# Designing a nanobody against GfV-B16-ORF1

The target is GfV-B16-ORF1 from Ichnoviriform, or possibly one domain of it.

Target sequence: MYCVVDVLGFKQSGEKFILKEFAMIIFDGETMKHWEFVVKPPYPFDNLLKEHQIMNLWMTRNVHGISWDSGTITHEESKPYIRKILKKARTIYVRGSEKKKWLQSVLGFSVHIVDLKKHECPSTMKLKELLGLTCAVDQYAMGFESAGENVKLIRRWMLQTNIIPESKENNCCRCPFSI

Starting nanobody, numbered sequentially along the chain: EVQLVESGGGLVQAGDSLRLSCTASGRTSGINIVAWFRQAPGKEREFVSVILTDYSVADYADSVRGRFSISADSAKNTVYLQMNSLKPEDTAVYYCAVITKFSSFSLSSEESYDHWGQGTQVTVSS

In silico complex, binder last:
């Protein structure tokens, strides 16, 4: 079993990451499952330092379109849920050392986490260009970044570059292209 | 290309007020973080203030907080720095700067800004 994980969010004092969107693809050797959720803010927006208010509003407007106040579950609810699902994974794939470090801090157990940036995985913006994907999620259709779409792009690149073997379940793609 | 032009500098006495302007022209799409920096003679360039123009959210260096006010007029592509209760230590060349691409640095760090104006001189006499 392997997982592909991506996350989007905000920053707070001390350069700490605040999770907003969590997404993963899980493959158990037979079936592929896709999960995503948005986490409620840990505290009111006005508690942020002004610098972080500015940067986080900019990120909402220009990067991912996720508002501070959005979300369906709390941070306290999300962590046990992430740990429960990822505990079953033999290997977890992420793109970027910051996302790897964040994920290690959340899991609290030892697991093999591969940073795909070290395998020359392009940025998600470049992957959109290379793979020509138009798979619609409302945020993605408006040009916003989505962790849910990012994990799909990353997995397709991994298949194309033979980092993971061809799957019997490779028919789960909702896009018109399967590159 | 974006071009930034500062104006409104001059010579004033301590306790006076001045208003600086920073007008953006050229390729301005997506420019909504605008900052002021200043450089006194023989010193490094230092952060003064920053604004997110779309939301009018601002931050200030501690040395100017409560005396300076930053604002924006998006219709004119112009950001203002209102400087009140000026002191001789406010004497510097004032620069405006913008972020046009992703940055991993803080908003108070000059490395975060990729386009700069030519600067306008402010001189405060005792």
């Amino acid at each position: 079993m392997y997982c592909v994980v991506d996350v989007l969010g905000f920053k707070q004092s001390g350069e700490k990451f605040i999770l907003k969107e969590f997404a993963m693809i899980i493959f158990d050797g037979e079936t592929m499952k896709h999960w995503e959720f948005v986490v409620k803010p840990p505290y009111p927006f006005d508690n942020l330092l002004k610098e972080h208010q500015i940067m986080n509003l900019w990120m909402t407007r220009n990067v991912h379109g996720i508002s501070w106040d959005s979300g369906t579950i709390t941070h306290e609810e999300s962590k046990p849920y992430i740990r429960k699902i990822l505990k079953k994974a033999r290997t977890i794939y992420v793109r970027g050392s910051e996302k790897k470090k964040w994920l290690q801090s959340v899991l609290g157990f030892s697991v093999h986490i591969v940073d795909l940036k070290k395998h020359e995985c392009p940025s998600t913006m470049k992957l959109k260009e290379l793979l020509g994907l138009t798979c619609a999620v409302d945020q993605y259709a408006m040009g916003f970044e989505s962790a849910g779409e990012n994990v799909k792009l990353i997995r397709r690149w991994m298949l194309q570059t033979n980092i993971i073997p061809e799957s019997k379940e490779n028919n789960c793609c909702r896009c018109p292209f399967s590159i | 290309e974006v071009q930034l032009v500062e104006s409104g500098g001059g010579l004033v006495q301590a306790g006076d007020s001045l208003r600086l302007s920073c007008t953006a022209s050229g390729r301005t799409s997506g420019i909504n973080i605008v900052a002021w920096f200043r450089q006194a003679p023989g010193k490094e360039r230092e952060f003064v203030s920053v604004i997110l123009t779309d939301y009018s959210v601002a931050d200030y260096a501690d040395s100017v907080r409560g005396r300076f006010s930053i604002s924006a007029d998006s219709a004119k592509n112009t950001v203002y720095l209102q400087m009140n209760s000026l002191k001789p230590e406010d004497t510097a060349v004032y620069y405006c700067a913008v972020i046009t691409k992703f940055s991993s640095f803080s908003l108070s760090s000059e490395e975060s800004y990729d386009h700069w104006g030519q600067g306008t001189q402010v001189t405060v006499s005792s």

All structures and effects of edits described here are computed predictions, not measurements.

## The CDR loops and the target's helical face

Which better describes the I33T/L52Q/L107M variant: a stronger predicted binder than the starting design, or a weaker one? A far weaker one. At the start, binder I33 and L52 rest against target I54 and W58, while binder L107 lies on target E51, I54 and M55. The variant cannot be placed reliably. Putting polar side chains against this hydrophobic patch is a plausible cause, though no single edit can be blamed.

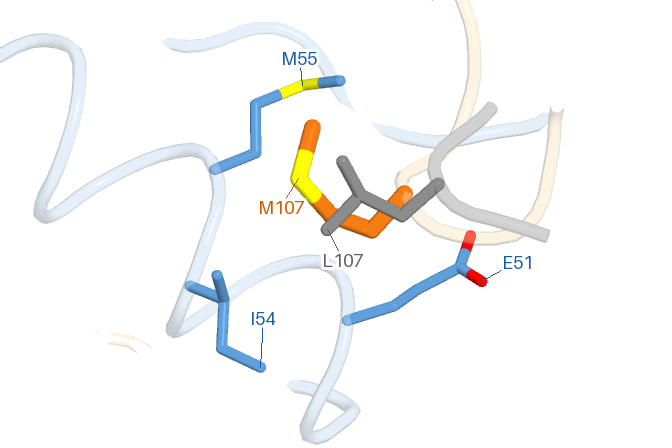
L107M beside target E51, I54 and M55, with the old side chain gray, the new one orange and target residues blue. Here and below, any dashes link polar atoms that lie close in one sampled model; the text follows the consensus of the predictions, so the two can differ.

Does D54W/S106Y/L107R reduce the binder's predicted affinity? Yes, sharply. Binder D54 forms a salt bridge with target R61, which tryptophan cannot do. The other edits enlarge a serine that grazes target E51 and put a charge where leucine meets target I54 and M55. Any of these could hurt, and there is no dependable model of the complex to show which.

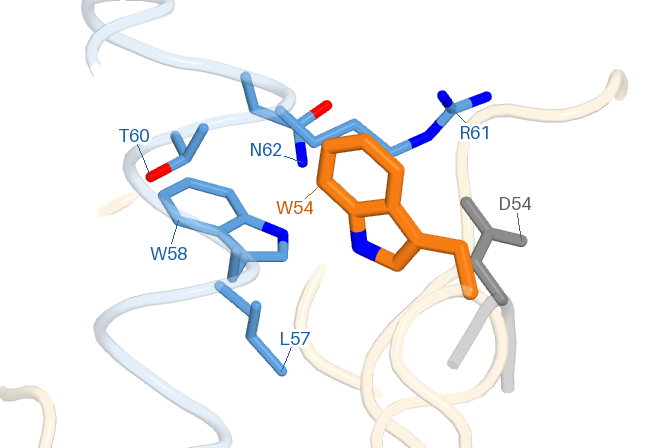
D54W, overlaid on the earlier pose, with target L57, W58, T60, R61 and N62.

Is Y55H/F102L/F105W predicted to be a stronger binder? Yes, and it becomes the best design so far. Neither original phenylalanine touches the target consistently. In a shifted pose, binder L102 meets target M55 and W58, binder W105 lies against target K11, E15 and K16, and the backbone of binder S104 hydrogen-bonds to K11. Binder H55 loses the tyrosine's contact with target L57. The wider CDR3 footprint probably explains the gain, although the edits are not tested separately.

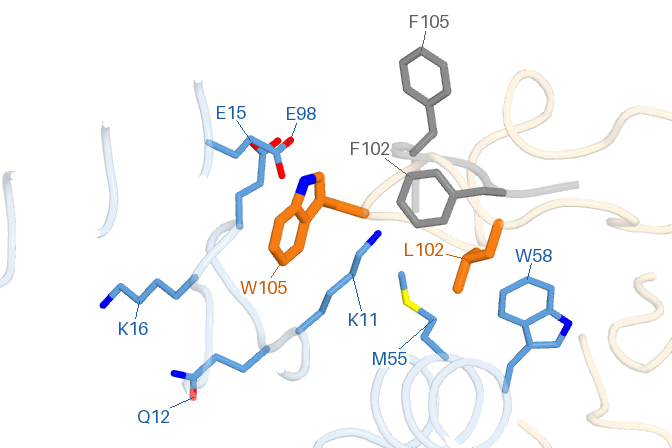
F105W and F102L, with the old binder overlaid on the new pose, near target K11, Q12, E15, K16, M55, W58 and E98.

Is S106M likely to make the binder stickier toward the target? No, it is predicted to be far less sticky. Binder S106 only brushes target E51 and M55, whereas the methionine lies against target K11 in a different binding pose. A long side chain may not fit the loop's previous arrangement, so even a residue with little contact can matter.

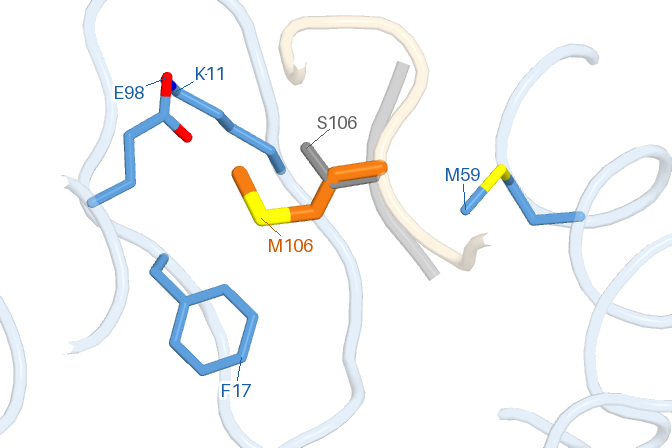
S106M, with the old binder overlaid on the new pose, near target K11, F17, M59 and E98.

## Around target K50 and I54

Is V57E a stronger or a weaker binder than the best design so far? Neither; it is predicted to bind equivalently and is not kept. The binder's valine rests on target I54, while glutamate instead forms a salt bridge with target K50. Binder W105 also gains a backbone hydrogen bond to target H52. These polar gains may simply offset the lost hydrophobic contact.

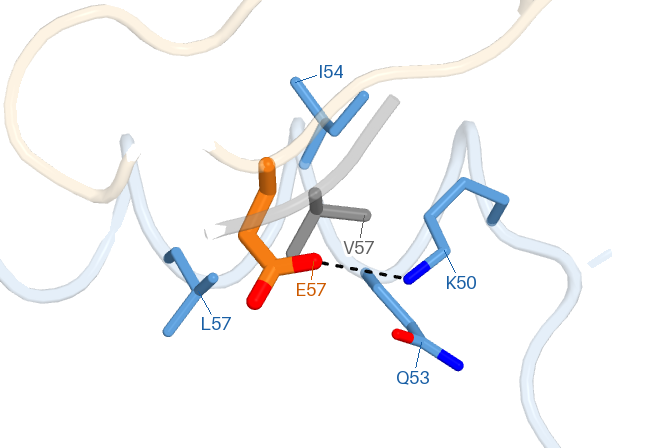
V57E with target K50, Q53, I54 and L57.

Does N32H/V57W/L107Y lower the computed affinity? Yes, by a lot. Binder N32 skims target W58, R61 and N62, and binder V57 and L107 both sit against target I54. With larger, aromatic side chains at all three positions, no trustworthy pose emerges. Crowding around I54 is one possible reason.

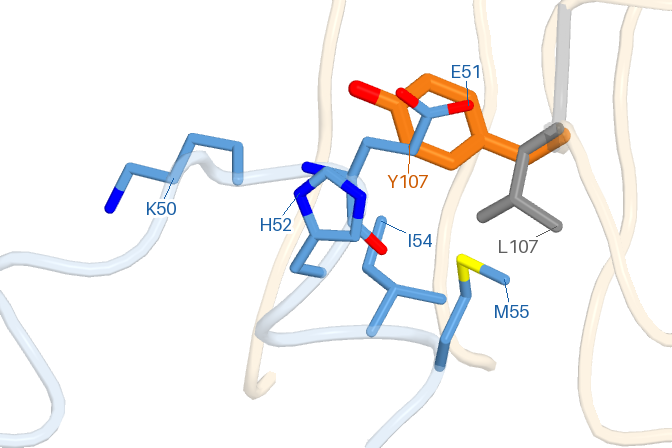
L107Y, overlaid on the earlier pose, with target K50, E51, H52, I54 and M55.

Is L52K/D59S/L107V expected to bind more strongly? No, much more weakly. Binder L52, which covers target I54 and L57, becomes charged, binder D59 loses its negative charge beside target K50, and binder L107 is shortened. The variant's placement is uncertain, but lysine is costly to bury, and valine may not reach as far across target I54 and M55.

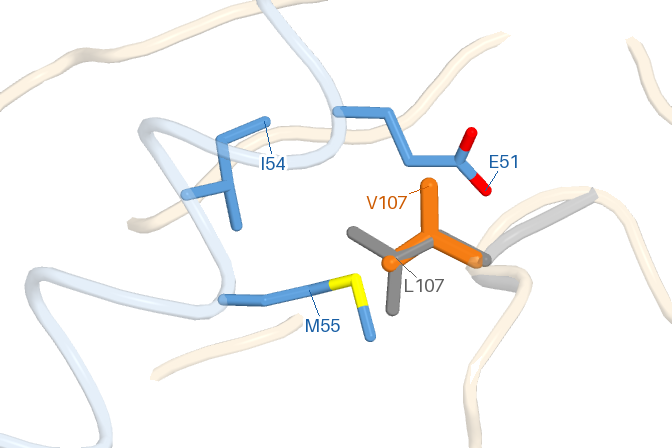
L107V, overlaid on the earlier pose, with target E51, I54 and M55.

Is V57L likely to make the binder stickier? Yes, it is predicted to be stickier, and it becomes the best design so far. Valine reaches only target I54. Leucine keeps that contact and adds target K50 and Q53, while binder W105 picks up target F17. Unlike glutamate at this position, leucine extends the reach without giving up I54, which may be why it helps.

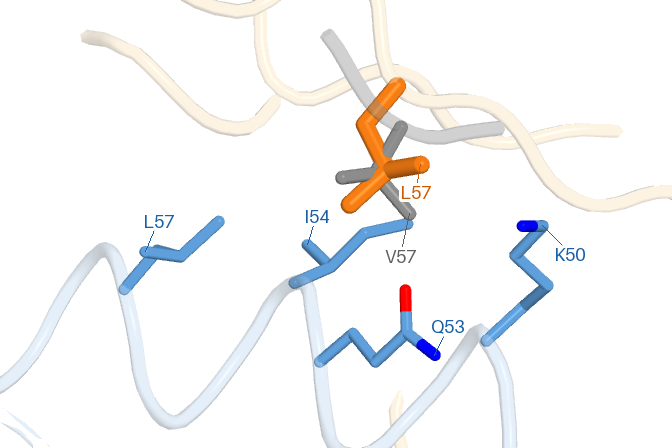
V57L with target K50, Q53, I54 and L57.

Which better describes H55V/L57W/L107W: stronger or weaker than the best design so far? Weaker, by prediction. The binder adopts another pose. Its position 55 moves from target L57, which the histidine now touches, to I54 and W58. Binder position 57 leaves target K50, Q53 and I54 for E51 and M55, and position 107 trades its backbone hydrogen bond to target E51 for one to E15. The bulky tryptophans may force this less favorable arrangement.

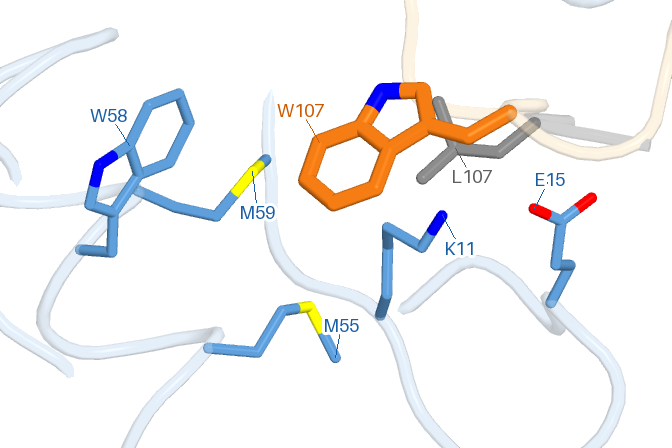
L107W, with the old binder overlaid on the new pose, near target K11, E15, M55, W58 and M59.

## Around target W58 and K11

Does N32Q reduce the predicted affinity? No, it leaves it about as it is, and the edit is not kept. Binder N32 has only glancing contact with target W58, R61 and N62. The longer glutamine rests on W58 and hydrogen-bonds to N62. Such a bond may gain little if it merely replaces bonds to water.

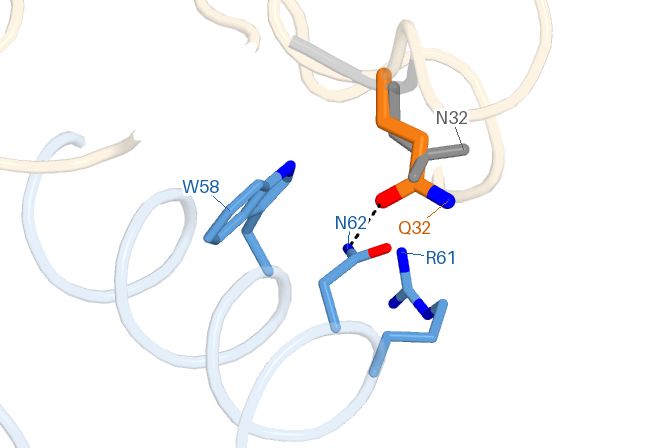
N32Q with target W58, R61 and N62.

Is T100I/S103T/S104G a stronger binder in the predictions? Yes, and all three edits are carried forward. Before and after, binder position 100 grazes target W58, position 103 grazes target K11, and the backbone at 104 hydrogen-bonds to K11. These contacts do not explain the gain. Glycine's flexibility or the branched side chains might help the loop settle, but that is conjecture.

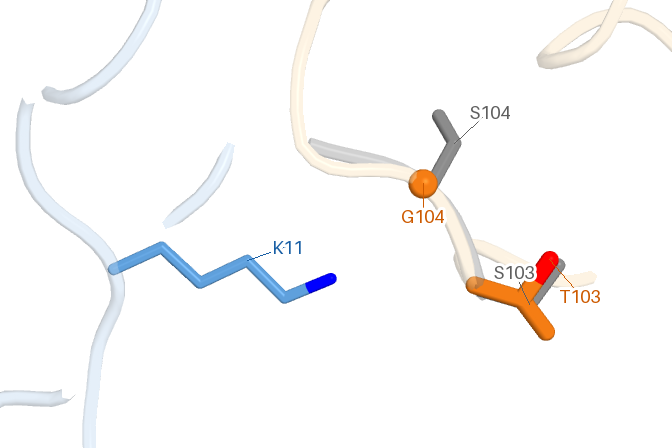
S104G and S103T beside target K11.

Is N32Q/S109P/E111S likely to make the binder stickier? No, its modelled binding is far weaker, with no reliable pose. Binder N32 lightly touches target W58 and N62, and binder S109 and E111 have no lasting target contact. Since N32Q alone makes little difference, suspicion falls on the other edits. Proline's rigid backbone or the loss of glutamate might disturb the shape of CDR3.

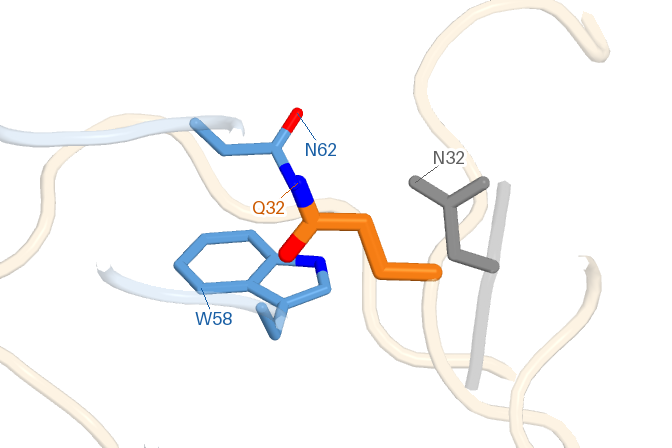
N32Q, overlaid on the earlier pose, with target W58 and N62.

Is L52I/D54L/W105F predicted to be stronger or weaker than the best design so far? Far weaker. In a changed pose, binder position 52 leaves target I54 and L57, and binder L54 lacks the aspartate's salt bridge to target R61. Binder W105 spans target K11, E15, K16, F17 and E98 and hydrogen-bonds to E98. Phenylalanine meets only target F17, E98 and K99, and its ring has no hydrogen-bond donor. Each loss may contribute.

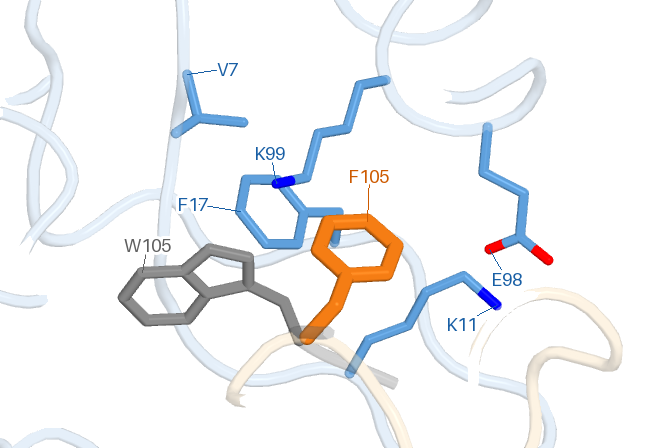
W105F, with the old binder overlaid on the new pose, near target V7, K11, F17, E98 and K99.

Does L57F/K101I/L102V reduce the expected affinity? Yes, greatly. Binder L57 fits against target K50, Q53 and I54, binder L102 against target M55, W58 and M59, and binder K101 just reaches W58. The variant has no credible placement to compare. Reshaping both leucines may spoil the fit, though removing the lysine could matter too.

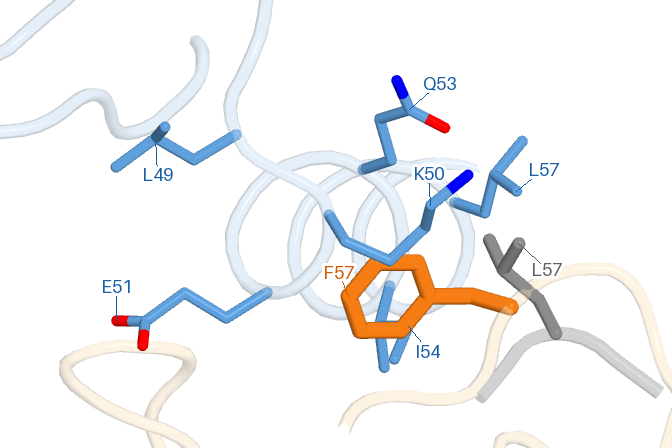
L57F, overlaid on the earlier pose, with target L49, K50, E51, Q53, I54 and L57.

## CDR1 and CDR3 positions

Is N32Y/D59S/L102F a stronger binder? No, it is predicted to bind about as well and is not kept. Binder Y32 replaces the asparagine's faint contacts with packing against target R61 and N62 and a hydrogen bond to R61, while binder D54 stops packing against R61. Binder S59 still meets target K50 but removes a negative charge near target E51, which gains a hydrogen bond from binder S106. Binder F102 keeps target M55 and W58 but loses M59. Gains and losses seem to cancel.

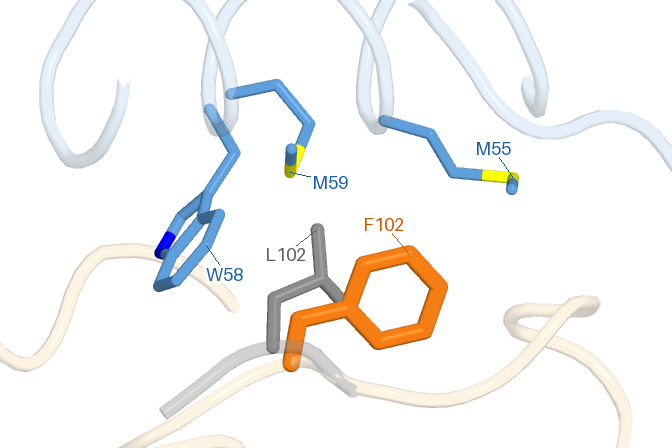
L102F with target M55, W58 and M59.

Is N32Q likely to add stickiness now that the binder carries T100I/S103T/S104G? No, predicted binding is essentially unchanged, so N32 stays. Glutamine again turns light contacts into packing against target W58 and a hydrogen bond to target N62. Binder S106 gains a hydrogen bond to target E51, but binder D54 loses its packing against target R61, perhaps offsetting the benefit.

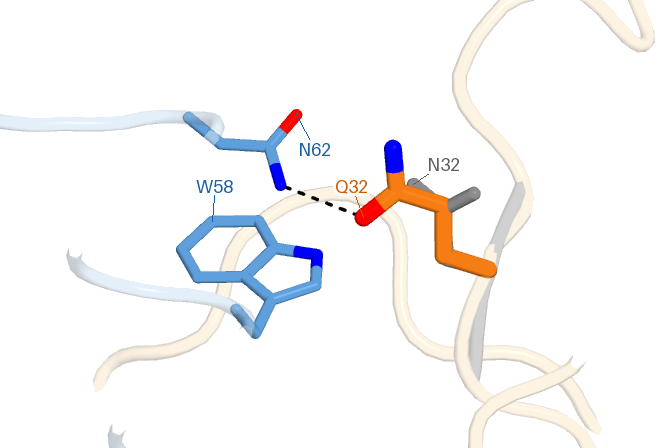
N32Q with target W58 and N62.

Which better describes S112Q: a stronger binder than the best design so far, or a weaker one? Neither; its computed binding is equivalent, and it is not adopted. Neither serine nor glutamine at binder position 112 holds a contact with the target, which probably explains the tolerance. The hydrogen bond between binder S106 and target E51 appears again without a clear benefit.

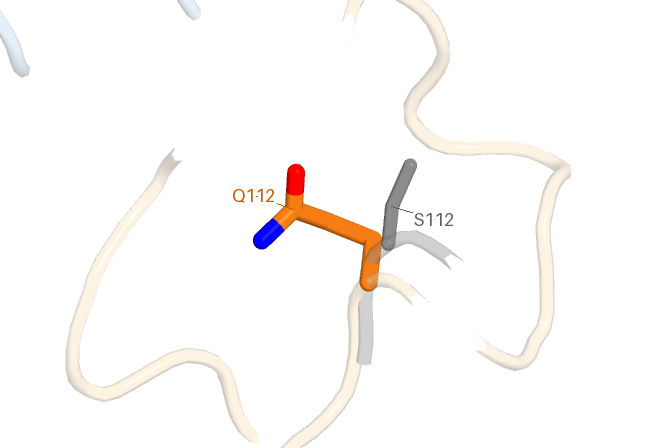
S112Q, with no target residue close enough to be drawn.

## The whole interface

The best design overall carries Y55H/V57L/T100I/F102L/S103T/S104G/F105W. It is predicted to bind far more strongly than the starting nanobody, and its interface is modelled with confidence.

Final sequence: EVQLVESGGGLVQAGDSLRLSCTASGRTSGINIVAWFRQAPGKEREFVSVILTDHSLADYADSVRGRFSISADSAKNTVYLQMNSLKPEDTAVYYCAVIIKLTGWSLSSEESYDHWGQGTQVTVSS

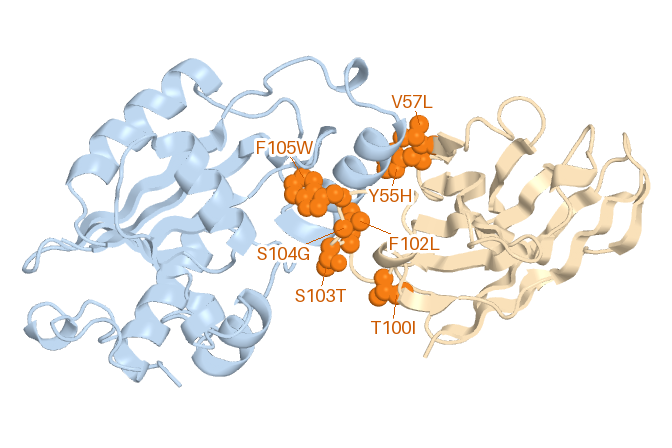
The final complex, with the target pale blue, the binder pale orange and side chains that differ from the start as orange spheres.

What does this target want from a binder? The predictions favor aliphatic side chains over the helical patch formed by target I54, M55, L57, W58 and M59. Binder I33, L52, L102 and L107 supply them, and leucine at binder position 57 extends the cover to target K50 and Q53. Beside this patch, the favored design pairs binder D54 with target R61, spreads binder W105 across target K11, E15, K16, F17 and E98, and bonds the backbone of binder G104 to K11.

The predictions disfavor methionine in place of the small binder S106. They also disfavor variants that put polar or charged residues on the hydrophobic patch, place aromatic rings at binder position 57, replace binder L107, remove binder D54, or combine proline at 109 with serine at 111, although that evidence comes from combined edits. Extra polar contacts from binder positions 32 and 57 bring no clear predicted gain.